# Binding a helical face of a cold-shock DNA-binding family protein

How can a small protein cover a surface that is both oily and charged? This site, on a Nostocales protein of the cold-shock DNA-binding family, mixes aromatic and aliphatic side chains with lysines and acids. A partner must bury the former without stranding the latter.

Target: MQTPLQVTFRNVQSSATVESKIREYVEKLNKLYNRITSCRVVVDLPHRNQNKGKLYHVQIDLTVPQGELVINRNPSQNQSHTNLYVALHDAFDIAKRQLISHLDMQRKV

Starting minibinder, 77 residues: SASIRRIRESFSFSDDPETERLLDDLERIMDIGERDPEAGLRALEDFRRRVEERPDSPDFEKLQLAFFEAWIEIDLS

Modelled complex:
Amino acid sequence: MQTPLQVTFRNVQSSATVESKIREYVEKLNKLYNRITSCRVVVDLPHRNQNKGKLYHVQIDLTVPQGELVINRNPSQNQSHTNLYVALHDAFDIAKRQLISHLDMQRKV
Amino acid sequence: SASIRRIRESFSFSDDPETERLLDDLERIMDIGERDPEAGLRALEDFRRRVEERPDSPDFEKLQLAFFEAWIEIDLS
Repeated sequence: MQTPLQVTFRNVQSSATVESKIREYVEKLNKLYNRITSCRVVVDLPHRNQNKGKLYHVQIDLTVPQGELVINRNPSQNQSHTNLYVALHDAFDIAKRQLISHLDMQRKV
Repeated sequence: SASIRRIRESFSFSDDPETERLLDDLERIMDIGERDPEAGLRALEDFRRRVEERPDSPDFEKLQLAFFEAWIEIDLS
């Protein structure tokens, strides 16, 4: 059974291709770590930056047995991204690293 | 691989010769990543930079999607 996944597009045209690739990555994470009970992703383009074009915001909420790991990448200095796929890549790389760190802390007793 | 074939099919009308070179390199990168994911991911960073150097390319968005798809294939292999 696939990990429950919700992908929400705000001010961005929804994309079945993007959602399918997000699902593929979440399933790879869960096969490896087996601790994700659900995942919620919000992709937002709240306003265009008139000097730099599009600035994407990506939020990832991972639900694990003992709580939530929240990756909230608001547009900020080095976290603002003008390309959707780069923004998603960077957000999921952070989510992966935070999941690994969370699991390592639980194993060190 | 089947993943690179699917990716190339989305570029069926491109006349940009740099796009073809980038897709050839992406195929090589994916082959590298199958055997050595860390090496594949390093090479993929170079691919990303080459795509970003040409934001006015008619294939810019498709190449950024290709980067994302390749990354998903290689990472956690």

All structures and binding effects here are computed, and none is measured. Each mutant is compared with the baseline, the best design so far. Changed residues belong to the binder, and the residues they touch to the target.

## Helix 4 beside the target's Y25 and H89

Problem: D75 hydrogen-bonds to target Y25 and K28 and pairs with K96, while L76 rests against Y25, K28, L29 and K96. What follows from D to L at position 75 and L to F at position 76?

Solution: The pair is predicted to be severely damaging, and no reliable pose emerges. Leucine cannot replace aspartate's polar side-chain bonds, a plausible but unisolated cause.

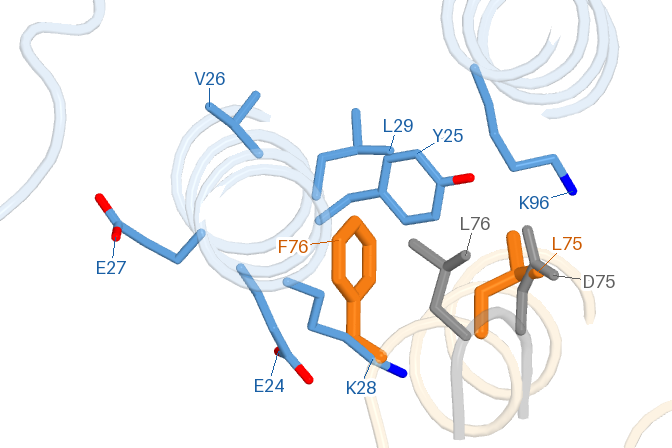
Changes at 75 and 76, overlaid on the earlier pose near Y25, K28 and K96, with old side chains gray, new ones orange and target residues blue. Each close-up shows one of several predicted models, with close polar atoms joined by dashes; the text counts only contacts that most of the models share.

Problem: F60 grazes target N83, F67 contacts H89, and E73 lies near E24 and bonds to K28 through backbone. How do F to Y at position 60, F to W at position 67 and E to D at position 73 fare?

Solution: The modelled interface improves, making this the baseline. Positions 60 and 73 keep their contacts, while W67 spans Y85, V86 and H89. Its larger ring may outweigh losses elsewhere, including binder R48's salt bridge to target D90.

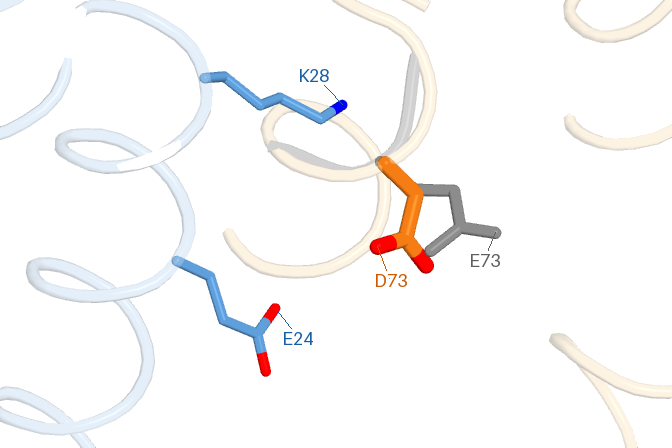
E to D at position 73, with target E24 and K28.

## The edges near the target's N83 and K21

Problem: E9 has no steady contact, and Q64 leans on target N83 and Y85. What about E to A at position 9 and Q to S at position 64?

Solution: The mutant is predicted to boost binding and becomes the baseline. S64 still touches Y85, and both it and binder Y60 now hydrogen-bond to N83. The shorter side chain probably lets both hydroxyls reach that loop residue.

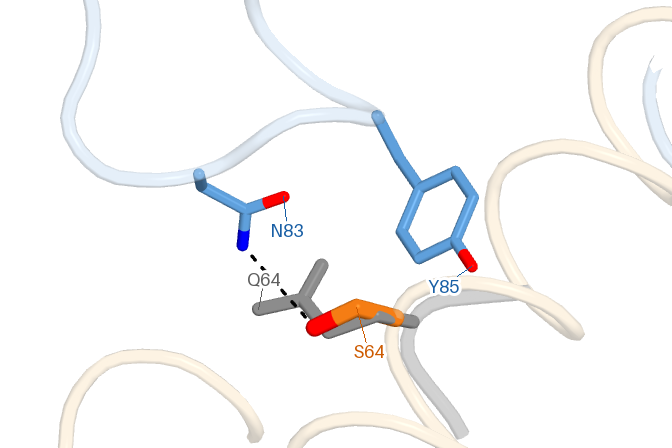
Q to S at position 64, with target N83 and Y85.

Problem: P55 has no lasting contact, Y60 bonds to target N83, and D73 pairs with K21. What do P to A at position 55, Y to F at position 60 and D to E at position 73 do?

Solution: They are predicted to be tolerated, and the baseline stays. Both interactions disappear, suggesting that neither is essential.

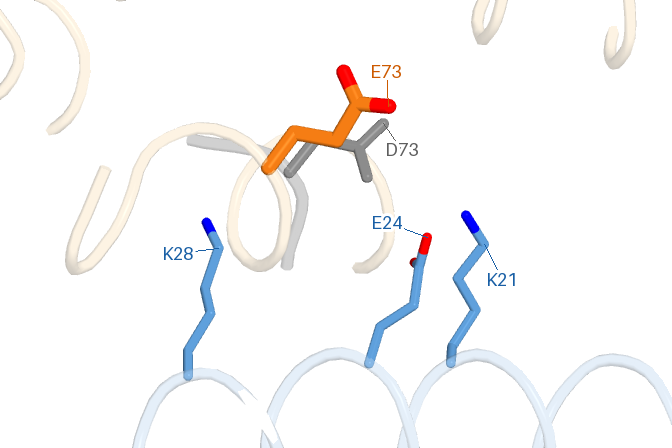
D to E at position 73, with target K21, E24 and K28.

Problem: E69 lies against target K21, and L76 against Y25, K28 and K96. How does the binder take E to S at position 69 and L to F at position 76?

Solution: The changes are expected to help, and both enter the baseline. S69 hydrogen-bonds to K21, and F76 also reaches L29. Either the new bond or the broader nonpolar cover could be responsible.

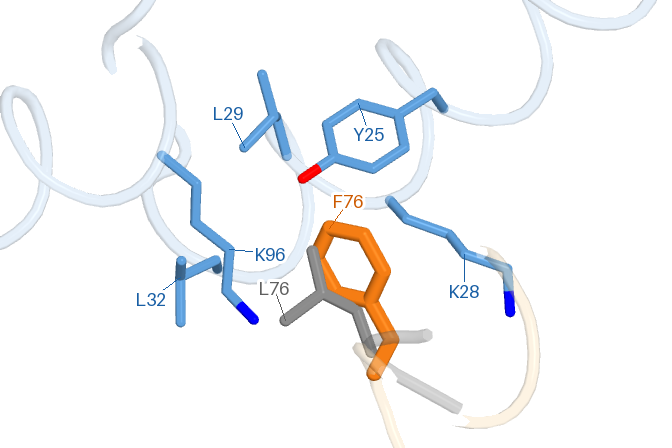
L to F at position 76, with target Y25, K28, L29 and K96.

## Positions 68 and 76 and outlying sites

Problem: E52 skims target N83 and V86, while F68 nestles among K21, Y85, L88 and H89. What comes of E to F at position 52 and F to E at position 68?

Solution: The modelled interface deteriorates sharply, leaving no dependable pose, and the mutant is dropped. Burying a carboxylate in this largely nonpolar patch is probably costly.

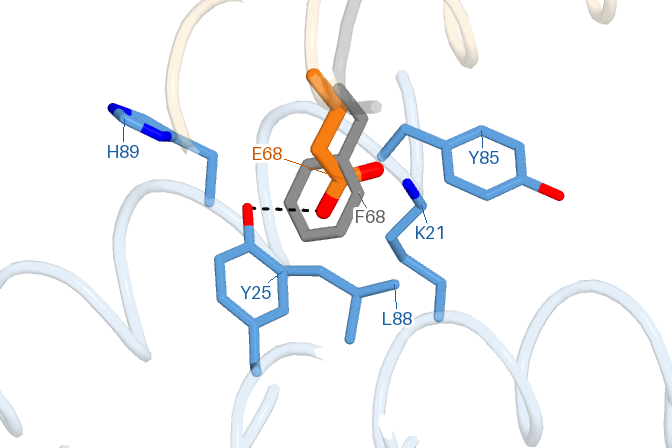
F to E at position 68, with target K21, Y85, L88 and H89.

Problem: F13, D31 and E45 make no steady target contact. What happens with F to G at position 13, D to E at position 31 and E to S at position 45?

Solution: Predicted binding is essentially unchanged, so the baseline stands. The replacements also stay clear of the target, which likely explains it.

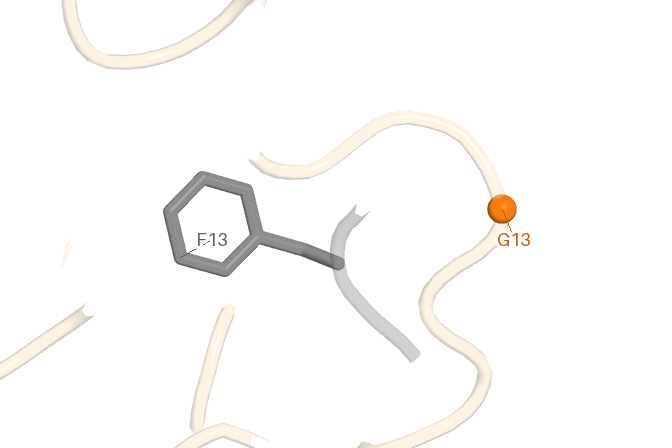
F to G at position 13, with the old binder overlaid on the new pose and no target residue close enough to draw.

Problem: R48 touches target V86, and F76 covers Y25, K28, L29 and K96. What is the effect of R to K at position 48 and F to Y at position 76?

Solution: This mutant is predicted to diminish binding and is set aside. K48 still meets V86, but Y76 retains only K28. Its hydroxyl may suit the nonpolar surroundings of L29 poorly.

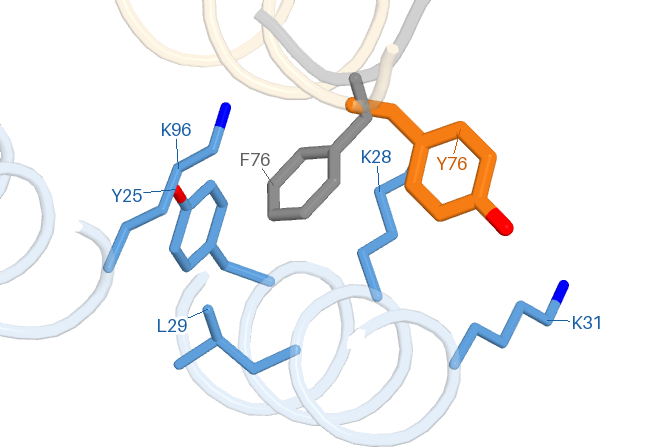
F to Y at position 76, with target Y25, K28, L29 and K96.

Problem: S69 bonds to target K21, and F76 has the same contacts as before. How do S to L at position 69 and F to L at position 76 compare?

Solution: The pair is predicted to be tolerated, without displacing the baseline. L76 loses L29, but L69 touches T17 and K21, and binder D73 regains its salt bridge to K21. These gains may offset the losses.

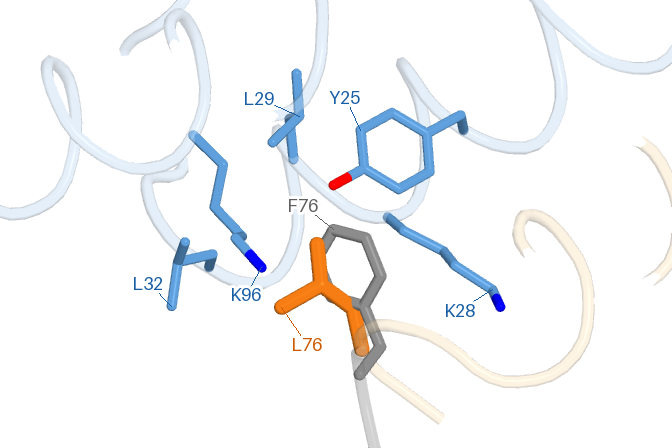
F to L at position 76, with target Y25, K28, L29 and K96.

Problem: E52 brushes target N83 and V86, and F68 sits by Y85 and L88. What about E to M at position 52 and F to G at position 68?

Solution: The changes are expected to hurt badly and are discarded. M52 meets N83, but G68 only grazes K21 and Y25. Removing the ring probably leaves a cavity, and glycine also tends to destabilize helices.

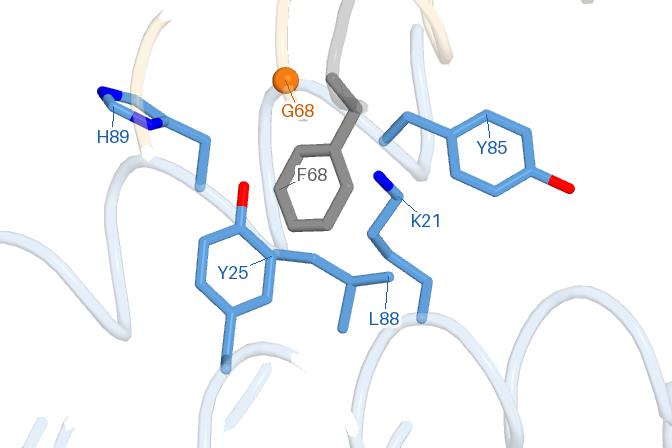
F to G at position 68, with target K21, Y25, Y85 and L88.

## The middle of helix 4

Problem: S69 bonds to target K21, while W71 spreads over Y25, H89, F92 and D93. What follows from S to W at position 69 and W to V at position 71?

Solution: Predicted binding falls steeply, so the baseline holds. W69 lies against K21, V71 keeps only H89, and binder D75 loses its bond to Y25. Valine seems too small to bridge the target's two helices.

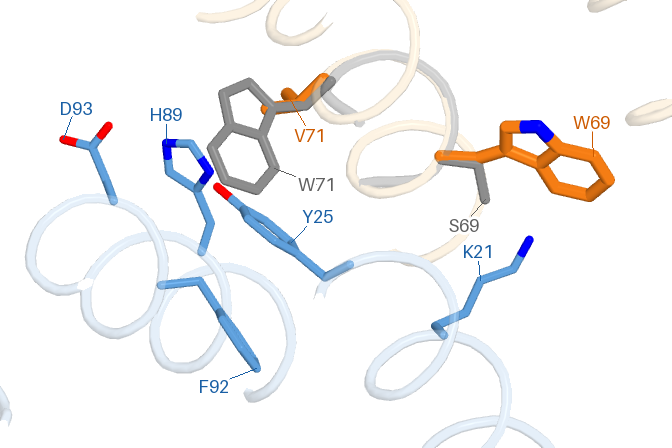
Changes at 69 and 71, with target K21, Y25, H89 and F92.

Problem: I72 contacts target E24, Y25 and K28, and F76 reaches L29. How do I to L at position 72 and F to Y at position 76 fare?

Solution: The modelled interface deteriorates greatly, and neither change is kept. L72 keeps the same partners. Y76 loses L29 and hydrogen-bonds to Y25, possibly displacing binder D75, whose bond there vanishes.

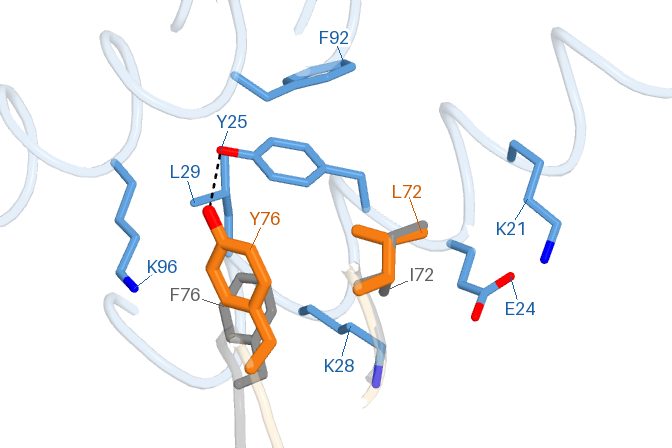
Changes at 72 and 76, with target E24, Y25, K28 and L29.

Problem: L65 rests on target T17, K21 and Y85, sharing the latter two with F68. What do L to F at position 65 and F to H at position 68 do?

Solution: They are predicted to be highly damaging, yield no trustworthy pose and are dropped. Histidine may be too polar here, and F65 may add crowding.

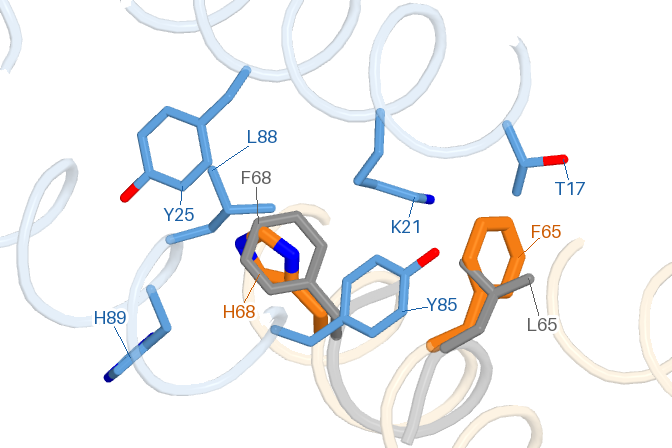
Changes at 65 and 68, with target T17, K21, Y85 and L88.

Problem: S64 bonds to target N83, and F68 reaches L88. What results from S to A at position 64 and F to L at position 68?

Solution: The mutant is expected to hurt, and the baseline remains. A64 cannot bond to N83, and L68 trades L88 for Y25. The loss is milder than in the other position 68 mutants, perhaps because leucine preserves nonpolar bulk.

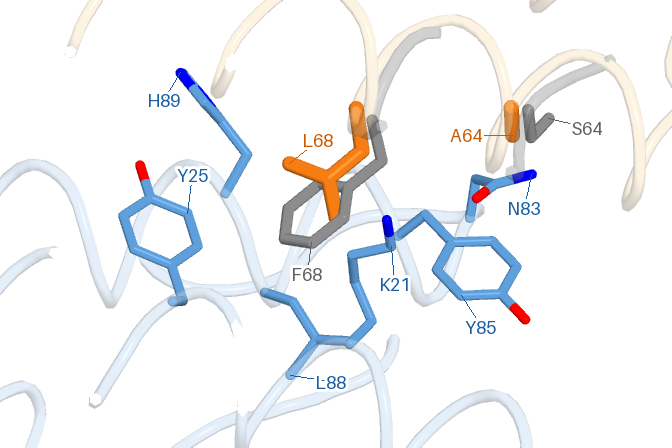
Changes at 64 and 68, with target Y25, N83, Y85 and L88.

## Positions around the aromatic residues

Problem: E52 lightly touches target N83 and V86, and S69 bonds to K21. What about E to K at position 52 and S to R at position 69?

Solution: This pair is predicted to diminish binding drastically, has no credible pose and is rejected. R69 may repel K21, though the charge reversal at 52 could also matter.

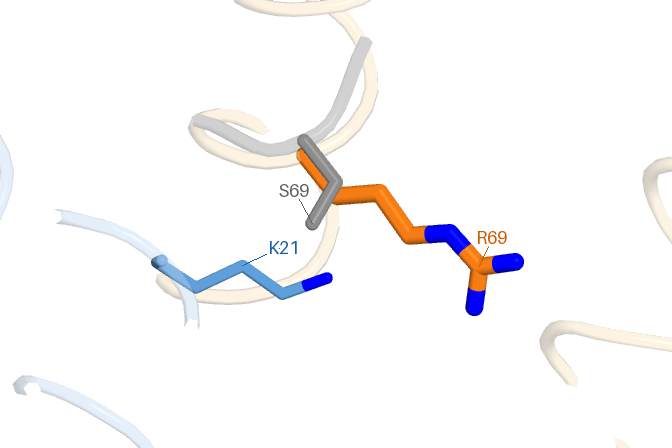
S to R at position 69, with target K21.

Problem: Y60 bonds to and leans on target N83, while I72 meets E24, Y25 and K28. How do Y to A at position 60 and I to V at position 72 fare?

Solution: The modelled interface deteriorates markedly, leaving the baseline in place. A60 loses contact, and V72 holds K28 only through a backbone bond. Reduced packing at either site could explain it.

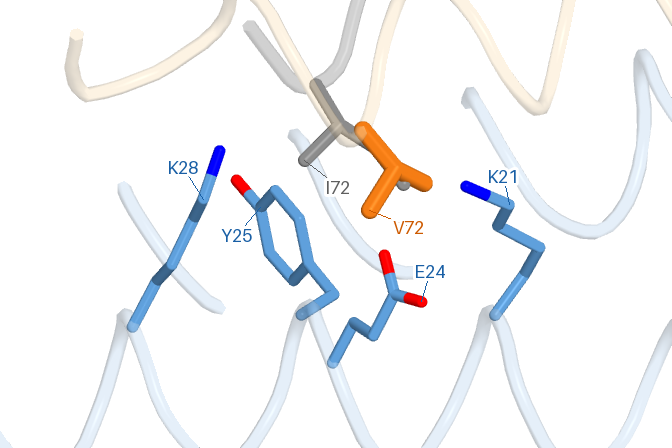
I to V at position 72, with target E24, Y25 and K28.

Problem: E61 grazes target Y85, L65 touches T17, K21 and Y85, and S69 bonds to K21. What comes of E to Q at position 61, L to F at position 65 and S to A at position 69?

Solution: The mutant is predicted to be damaging and is not adopted. Q61 and F65 keep their predecessors' partners, and A69 touches K21 without bonding. Binder R48 loses V86 and W67 loses Y85, perhaps because F65 shifts the helix.

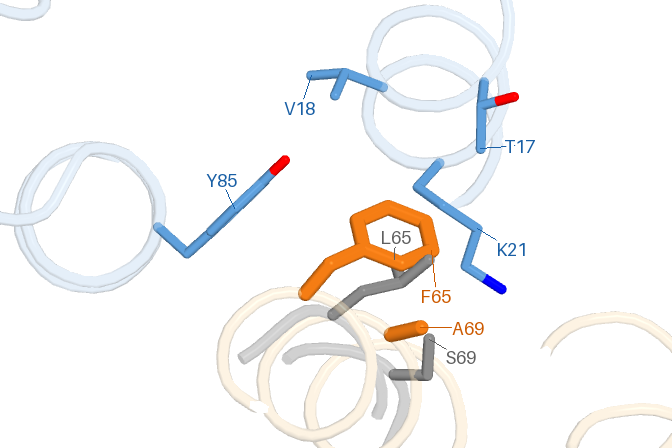
Changes at 65 and 69, with target T17, K21 and Y85.

## What this target wants

The best design carries A9, Y60, S64, W67, S69, D73 and F76. Its modelled interface is confident and far better than the starting one.

Final sequence: SASIRRIRASFSFSDDPETERLLDDLERIMDIGERDPEAGLRALEDFRRRVEERPDSPDYEKLSLAWFSAWIDIDFS

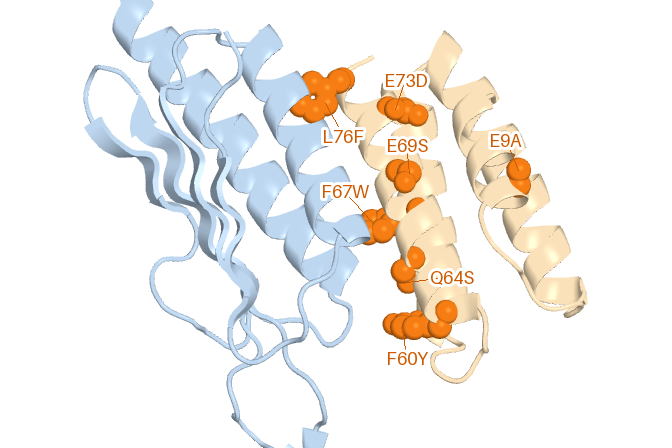
The final complex, target pale blue and binder pale orange, with changed side chains as orange spheres.

Because changes came in groups, individual preferences are inferences. The predictions favor a helix 4 with large nonpolar side chains: F68 against target Y85 and L88, W71 across Y25, H89 and F92, and W67 over V86. Beside them, they favor L65, I72, and phenylalanine or leucine at 76.

At the edges, the predictions favor S64 and an aromatic at 60 near target N83, serine or leucine at 69 beside K21, and D75 linking Y25 and K96. They disfavor small or polar residues at 68, shrinking 71, removing the acid at 75, tyrosine at 76, phenylalanine at 65 and a positive charge facing K21.